# Mutating an antibody Fv against a Vagococcus post-transcriptional regulator

The target was a post-transcriptional regulator from Vagococcus, or possibly one domain of it.

Target sequence: MTNKLKWREAFLLRHSLKRKLKEFHRAGYLNVVETEMWDYLIEKKWKSSSDKTITEYKNDIKNIVINDFFDYQQLKAQVKNVDSFDFGDIQDLL

Starting Fv, with the heavy chain (HC) and light chain (LC) each numbered sequentially: VH: EVQLVESGGNLVQPGGSLRLSCEVSGFSISRYAMSWVRQAPGQGLEWLSIINPYGKINYAESVKDRFTISRPDSKNTLYLQMNSLRAEDTGTYFCARIPFFPNPNEIVWGQGTTVTVSS VL: DIQMTQSPSSLSASVGDRVTITCQASQDIIDALNWYQQKPGKAPKLLIYGASNLHTGVSSKFSGSGSGTHFTLTISSLQPEDIATYYCQQFLDPPFSFGGGTKVEIK

The two are predicted to dock like this:
């Protein structure tokens, strides 16, 4: 089951995400950008989810663990390097 | 530099079909929402369709079931397949790159391609 | 669906005048509203995003305000280069409808 976040939901979550991004920047990770955080949430946390409330989505954003985020970014970089063979989403393989 | 170039606009008869293309450069099409907007001669802008980075698609009711938006994974090109064309589909068709989330990336428009539906 | 009602449909003003264009949404759209300028034969140009944020490279003579259902675009001092049609667009929920446009002319 693929989670396809609705437009309205994404818009309602924007401030929670910006707050979390500021938390990362305060911790010294100045190169993290908003789209990377959206990618992490959608592909790692929400891809298999069904039927979350806006509050549950906000809690997921609030509870991002920095190490888990960067573990995902490192894995994503490894998959990108083999992208020319059209391997698809590696999350299903883990 | 970010560019969007529409093509495929032509003169067609009512009931005909046409496929528009929007070739993009300077970014990966898969990381943005992509949209089609049209403008009839002397009229306002009409939103037609959007596809988000994760494949969710929405259509305006006026073109639902006649138009199909797509972006094949291996290409940096957005398409609009237009079937059962009507005179009221006459206009200039723009593609646009839309930030899916509010972020500093700007909305970018193509220059448009002209479709004329006339007997 | 969210309807966007824009007014006036056209206006004529003198060089140097303050111009205000309004946009009304049929439902609460928070601040999910963009303003565009379009000159004849050209693609639309983003002026204001998220109701009140000036887009990069756009003159500060343009400003946007409002939230909920009532929004305004203001041109602080109208100049000949501002002759264009202006559109609002909501981006909260599809269909991402536009207002009908406001054609701005110089007297």
């Amino acid at each position: 089951m693929t989670n396809k976040l609705k437009w309205r939901e994404a818009f309602l979550l924007r401030h929670s995400l910006k707050r979390k991004l500021k938390e990362f920047h305060r911790a010294g990770y100045l190169n993290v950008v908003e789209t990377e955080m959206w990618d992490y949430l959608i592909e790692k946390k929400w891809k298999s989810s069904s039927d979350k409330t806006i509050t549950e989505y906000k809690n997921d954003i609030k509870n991002i663990v920095i190490n888990d985020f960067f573990d995902y970014q490192q894995l994503k970089a490894q998959v990108k390097n083999v992208d020319s063979f059209d391997f698809g989403d590696i999350q299903d393989l883990l | 530099e970010v560019q969007l170039v529409e093509s495929g606009g032509n003169l067609v008869q009512p009931g005909g079909s046409l496929r528009l293309s929007c070739e993009v450069s300077g970014f990966s099409i898969s990381r943005y929402a992509m949209s089609w907007v049209r403008q009839a001669p002397g009229q306002g802008l009409e939103w037609l369709s959007i596809i988000n980075p994760y494949g969710k698609i929405n259509y305006a009711e006026s073109v639902k079931d006649r138009f199909t938006i797509s972006r094949p994974d291996s290409k940096n090109t957005l398409y609009l397949q237009m079937n059962s064309l009507r005179a009221e589909d006459t206009g200039t068709y723009f593609c646009a790159r839309i930030p899916f989330f509010p972020n500093p990336n700007e909305i970018v428009w193509g220059q448009g391609t002209t479709v004329t539906v006339s007997s | 669906d969210i309807q966007m009602t824009q007014s006036p449909s056209s206006l004529s003003a003198s060089v140097g005048d303050r111009v205000t264009i309004t946009c009304q949404a049929s439902q609460d759209i928070i601040d999910a509203l963009n303003w565009y300028q379009q000159k004849p034969g050209k693609a639309p140009k983003l002026l204001i995003y998220g109701a009140s944020n000036l887009h990069t490279g756009v003159s500060s003579k343009f400003s946007g305000s409002g939230s909920g259902t009532h929004f305004t675009l203001t041109i602080s001092s109208l100049q000949p280069e501002d002759i264009a049609t202006y559109y609002c667009q909501q981006f909260l929920d599809p269909p991402f409808s536009f207002g009908g446009g406001t054609k701005v002319e110089i007297k």

Every structure and effect reported here was a computational prediction, not a measurement.

## The CDR-H1 edge

The first variant carried HC R31T. The arginine formed a salt bridge with target D39, but also sat near the like charge of target K76. The variant was predicted to fall far short of the starting design, which remained the running best. It could not be placed reliably on the target. The salt bridge probably outweighed any repulsion, and threonine had neither the reach nor the charge to replace it.

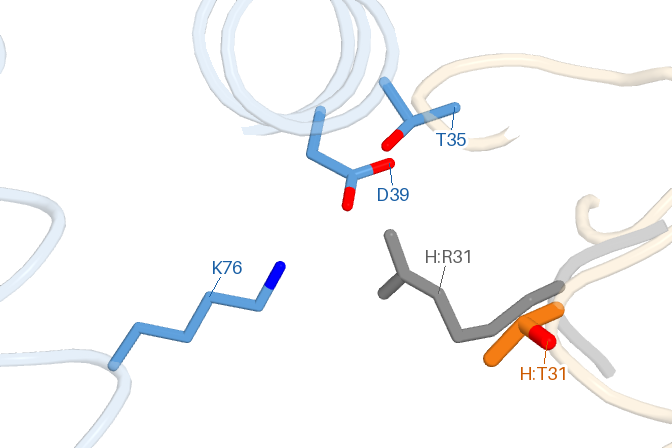
HC R31T laid onto the earlier pose, with the old side chain in gray, the new one in orange, and target T35, D39 and K76 in blue. Only one of the repeated predictions is pictured each time, with dashes for its possible hydrogen bonds; the text counts only contacts that most of the models share.

## CDR-L3 and the target's first helix

LC P94L replaced a proline that rested against target W7. Versus the running best, this was probably a much weaker binder, and no trustworthy binding mode emerged. Proline may have held the loop in shape as well as touching the indole, a job that leucine's hydrophobicity could not cover.

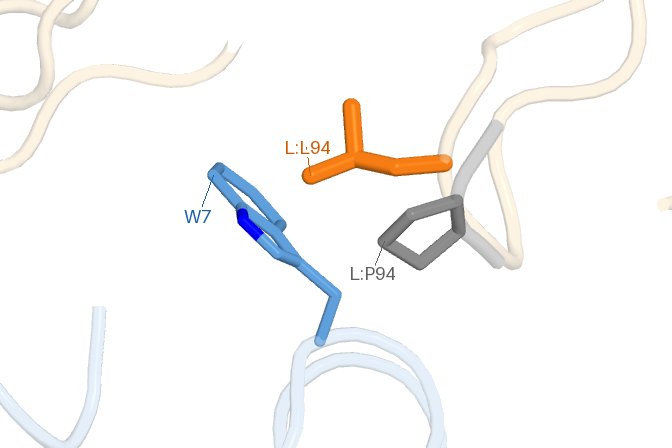
LC P94L beside target W7.

LC F91Y added a hydroxyl to a ring that lay against target F11. Its predicted binding was superior, and it became the running best. The tyrosine kept the F11 contact, and across the interface HC Y54 picked up target E43. The hydroxyl made no hydrogen bond to the target, so the local contacts did not explain the gain.

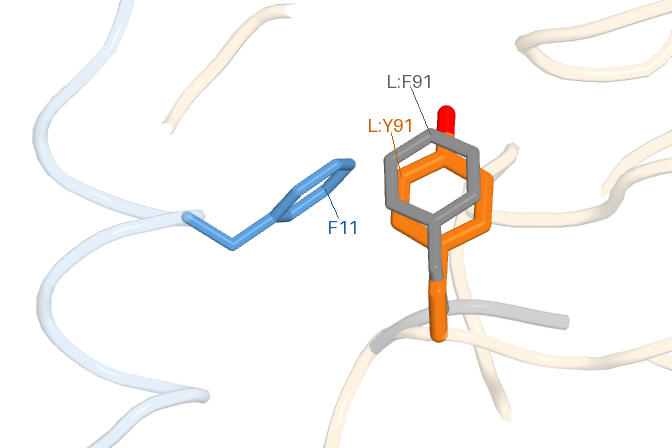
LC F91Y beside target F11.

LC D93W put a large aromatic in place of an aspartate that leaned on target R8. The calculation suggested far poorer binding and left the complex unresolved. The aspartate had formed a salt bridge with R8 in the starting model, so lost charge complementarity was a plausible cause, as was the added bulk.

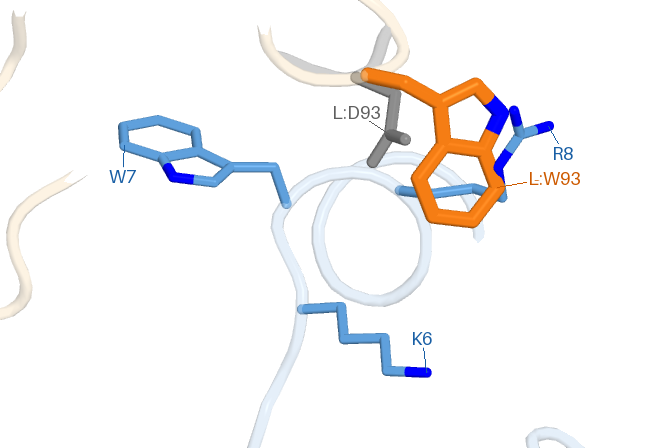
LC D93W laid onto the earlier pose, with target K6, W7 and R8.

LC F96Y added a hydroxyl to a ring in contact with target W7. In the prediction, this variant badly underperformed the running best and had no dependable placement. The hydroxyl may have been crowded or buried without a partner. The same substitution had helped at LC 91, so the surroundings seemed to matter more than how conservative the mutation looked.

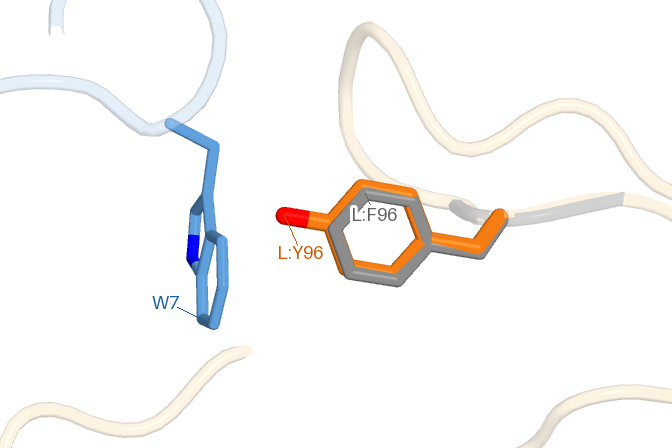
LC F96Y laid onto the earlier pose, with target W7.

LC D93N swapped the aspartate beside target R8 for its neutral amide. Compared with the running best, it was expected to bind far more weakly, and its position on the target was uncertain. Because asparagine is almost the same size as aspartate, this pointed to the negative charge as the useful feature.

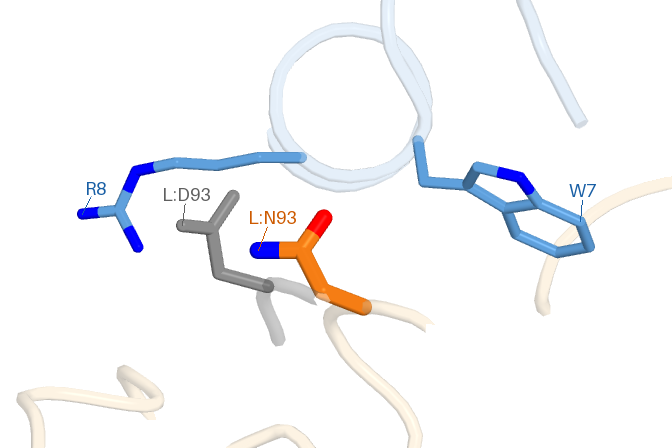
LC D93N with target W7 and R8.

## Around target W7, F11 and W38

HC F101E introduced an acid in CDR-H3, where the phenylalanine had nestled against target A10, W38 and I42. Its computed binding was far inferior to that of the running best, with no credible complex to inspect. A carboxylate on this nonpolar patch would likely have shed its water and received little in return.

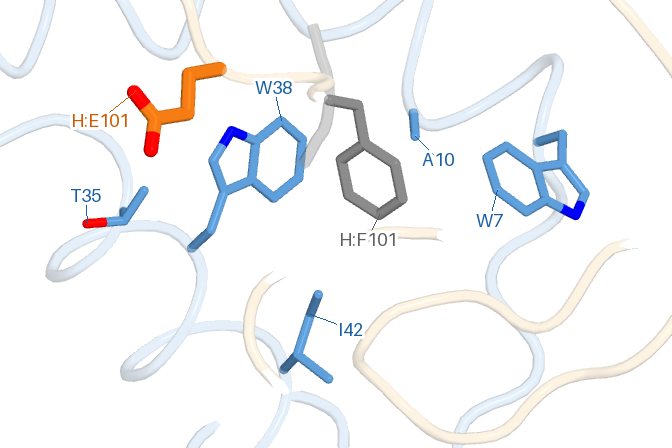
HC F101E laid onto the earlier pose, with target A10, W38 and I42 among its neighbours.

LC A32E enlarged and charged a small CDR-L1 residue that touched target F11. The model pointed to much poorer binding and gave no reliable arrangement of the partners. Although target R14 was nearby, glutamate was probably too large or too polar for the space beside the F11 ring.

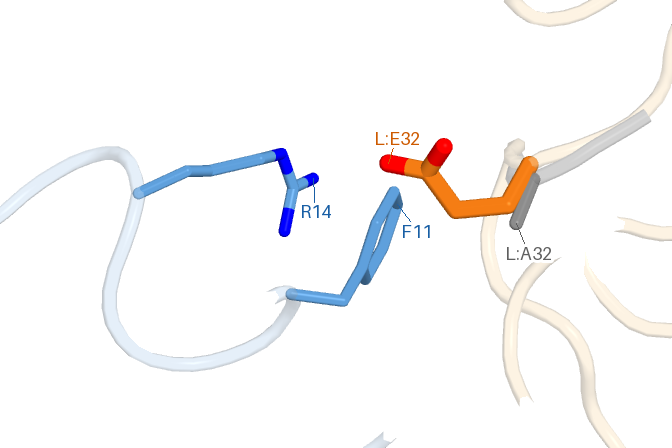
LC A32E laid onto the earlier pose, with target F11 and R14.

HC R31V and HC I50R were made together. In the running best's model, HC R31 lay near target K76 without its earlier salt bridge, while HC I50 pressed against target W7. The pair was predicted to do far worse than the running best, and its contacts could not be assigned with confidence. Removing one arginine or forcing another against W7 could each have been costly, and this variant could not separate them.

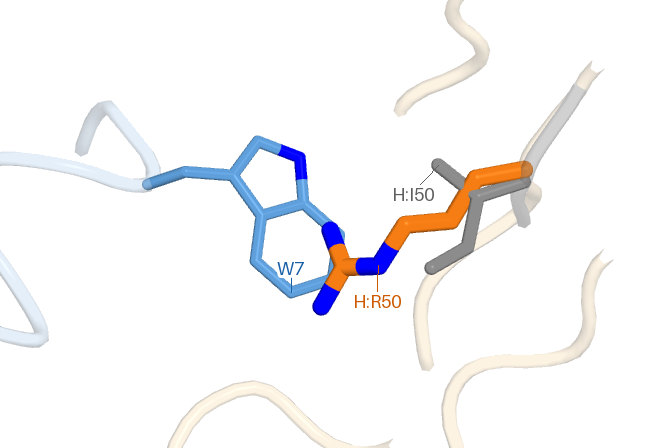
HC I50R laid onto the earlier pose, with target W7.

HC F101P replaced the phenylalanine on target A10, W38 and I42 with proline. This was predicted to be the stronger binder and became the running best, with LC F91Y retained. Proline kept A10 and W38 but gave up I42. Its neighbours adjusted too: HC F100 gained target A10, and HC P102 traded target R14 for W7. Taken with the glutamate result, this suggested that a compact nonpolar residue was enough here, and that proline may have favored a better-fitting loop shape.

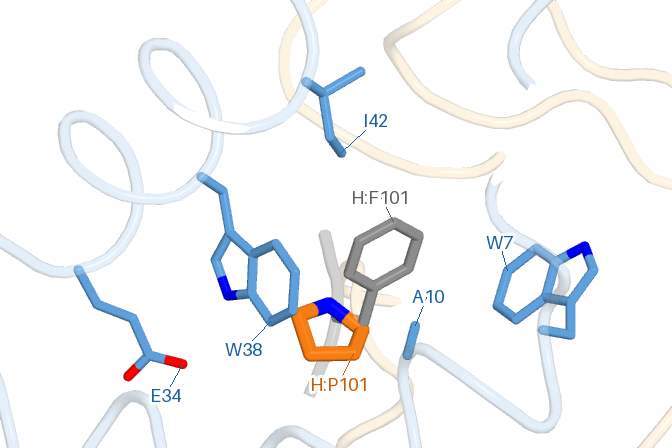
HC F101P with target W7, A10, E34, W38 and I42.

## The flanks of the first helix and the D39 patch

LC D93W was tried again on this new background, where the aspartate still lay against target R8. Its modelled binding was far inferior to that of the running best, again without a convincing placement. The altered CDR-H3 apparently did not make up for losing the acid beside R8.

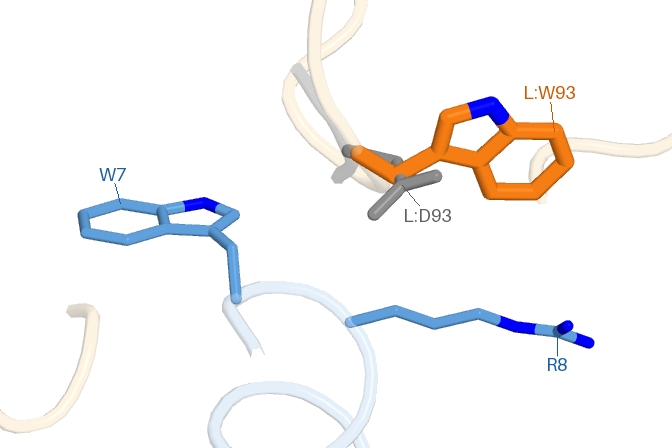
LC D93W with target W7 and R8.

HC F100Y added a hydroxyl to the ring that contacted target W7, A10 and I42. The prediction suggested essentially unchanged binding, so the mutation was not adopted. Tyrosine kept the same partners, while LC I30 lost touch with target F11. There seemed to be room for the hydroxyl, but it found no hydrogen bond to the target.

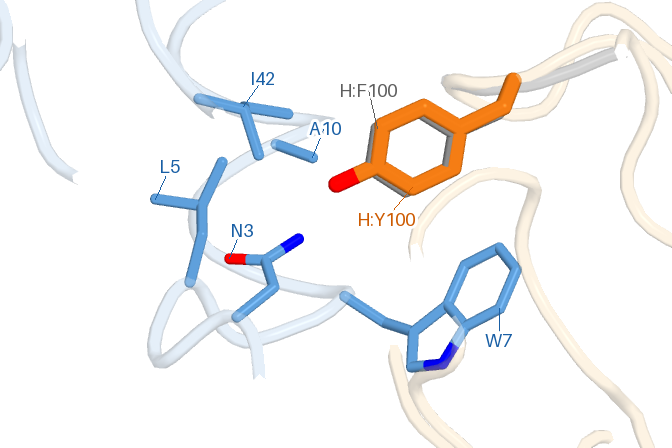
HC F100Y with target N3, L5, W7, A10 and I42.

HC R31N removed an arginine that, in the running best, was again salt-bridged to target D39. The variant underperformed the running best in predicted binding. Asparagine made no consistent contact with the target, and HC Y54 lost its packing against D39. As with threonine, a short neutral side chain seemed a poor substitute for a long positive one.

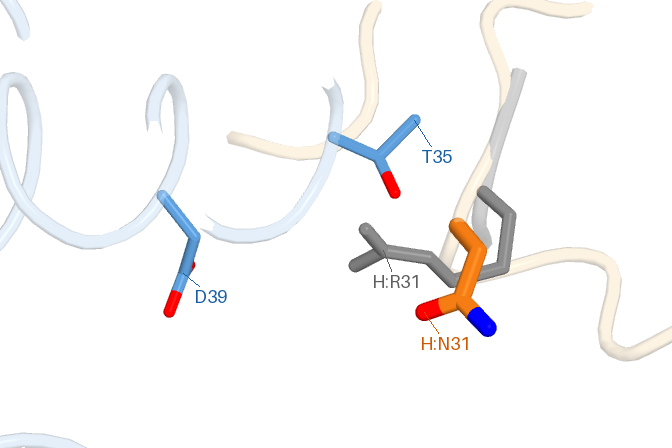
HC R31N with target T35 and D39.

LC L92T changed a leucine whose side chain lay against target R8 and F11, and whose backbone hydrogen-bonded to that of R8. Versus the running best, it was probably the weaker binder. Threonine kept the backbone bond and added a hydrogen bond to R8, but lost the leucine's packing. Elsewhere, LC D28 and LC D93 gained hydrogen bonds to R8 and HC P102 reached target F11, while HC N58 lost its bond to target W7. The new polar contacts apparently did not repay what was lost, perhaps because such bonds must compete with water.

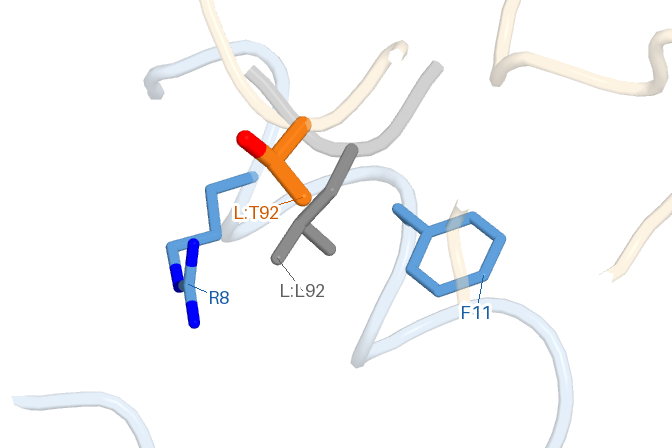
LC L92T with target R8 and F11.

LC I30F enlarged a CDR-L1 residue that touched target F11. Its computed binding was about level with that of the running best, which stayed in place. Phenylalanine kept F11 and extended to target L12, so the position seemed to tolerate a larger hydrophobe without rewarding it.

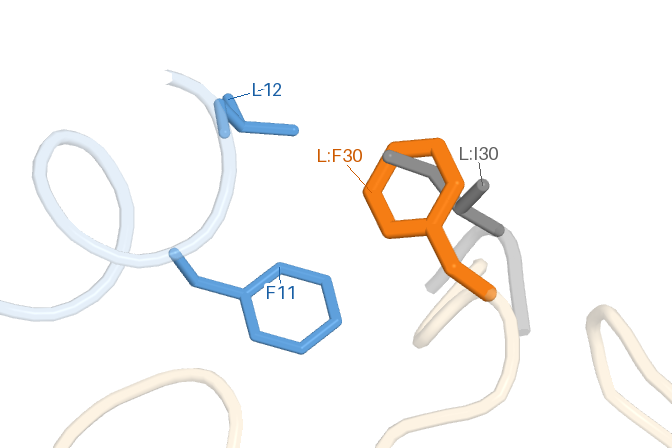
LC I30F with target F11 and L12.

## CDR-H2, CDR-H3 and the CDR-L1 rim

HC Y54F removed the hydroxyl from a tyrosine that hydrogen-bonded to target D39 and packed against D39, I42 and E43. The calculation indicated far poorer binding. The phenylalanine touched target L5 and I42 but no longer D39 or E43, and HC N58 lost its hydrogen bond to target W7. The hydroxyl likely anchored the ring at D39 and helped position the rest of CDR-H2.

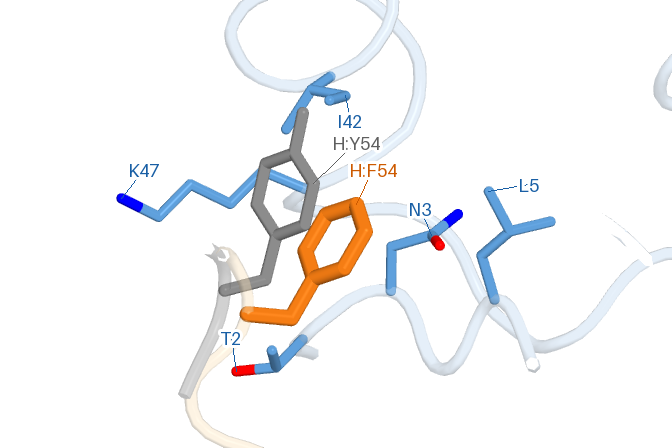
HC Y54F, with the old binder laid onto the new pose, near target T2, N3, L5, I42 and K47.

HC F100Y and LC I30F were then combined, changing the ring on target W7, A10 and I42 and the isoleucine on target F11. This variant roughly matched the running best in predicted binding and was not kept. HC Y100 held the same contacts, while LC F30 touched only target L12. Mutations that had been neutral separately showed no sign of helping each other.

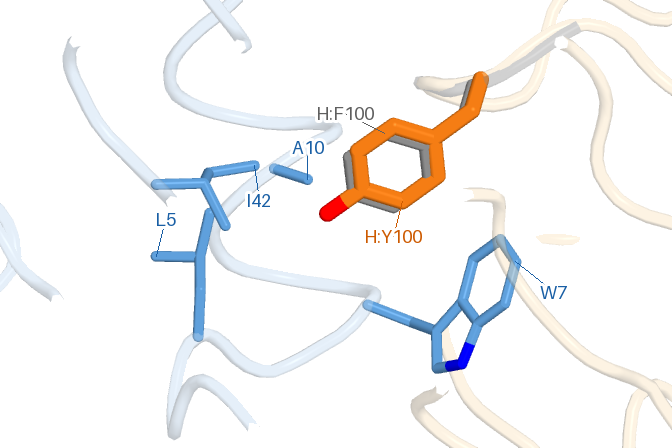
HC F100Y with target L5, W7, A10 and I42.

HC N52D was paired with HC F100Y. The asparagine had rested on target W7, and the phenylalanine on target W7, A10 and I42. Versus the running best, this variant was predicted to be the stronger binder, and both mutations were kept. Both new residues preserved the old packing and hydrogen-bonded to target N3, while HC K56 gained bonds to the backbone of target N3 and L5. This polar network on the target's N-terminal loop probably explained the gain. Since HC F100Y alone had been neutral, HC N52D appeared to make the difference, though whether it needed the tyrosine was not tested.

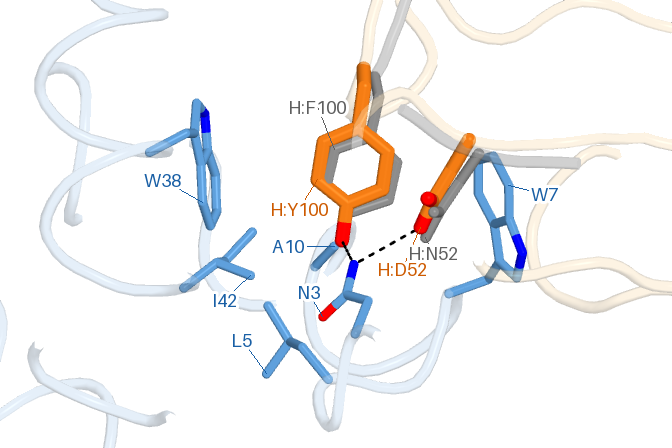
HC N52D and HC F100Y with target N3, L5, W7, A10, W38 and I42.

## The whole interface

The best design overall carried LC F91Y with HC N52D, F100Y and F101P. It was predicted to bind far better than the starting Fv, and its interface was modelled with moderate confidence.

Final sequence: VH: EVQLVESGGNLVQPGGSLRLSCEVSGFSISRYAMSWVRQAPGQGLEWLSIIDPYGKINYAESVKDRFTISRPDSKNTLYLQMNSLRAEDTGTYFCARIPYPPNPNEIVWGQGTTVTVSS VL: DIQMTQSPSSLSASVGDRVTITCQASQDIIDALNWYQQKPGKAPKLLIYGASNLHTGVSSKFSGSGSGTHFTLTISSLQPEDIATYYCQQYLDPPFSFGGGTKVEIK

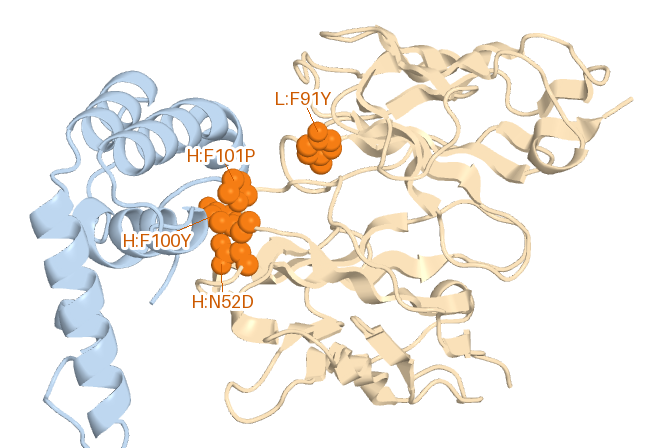
The final complex, with the target in pale blue, the binder in pale orange, and side chains that differ from the start as orange spheres.

The predictions favored a close, largely nonpolar fit around target W7 and F11. W7 was surrounded by HC A33, I50, Y100 and P102 and by LC P94 and F96. Around F11, the preferred residues were a small alanine at LC 32, tyrosine at LC 91 and leucine at LC 92, while LC 30 accepted isoleucine or phenylalanine. Against target A10 and W38, proline did best of the residues tried at HC 101.

Around that core, the models favored specific polar partners: arginine at HC 31 and the tyrosine hydroxyl at HC 54 for target D39, an acid at LC 93 for target R8, and HC D52 with Y100 and K56 for the loop around target N3. They argued against removing the partners of D39 or R8, putting charges on the nonpolar patches, adding a hydroxyl at LC 96, swapping the LC 94 proline for leucine, or trading the packing at LC 92 for extra hydrogen bonds.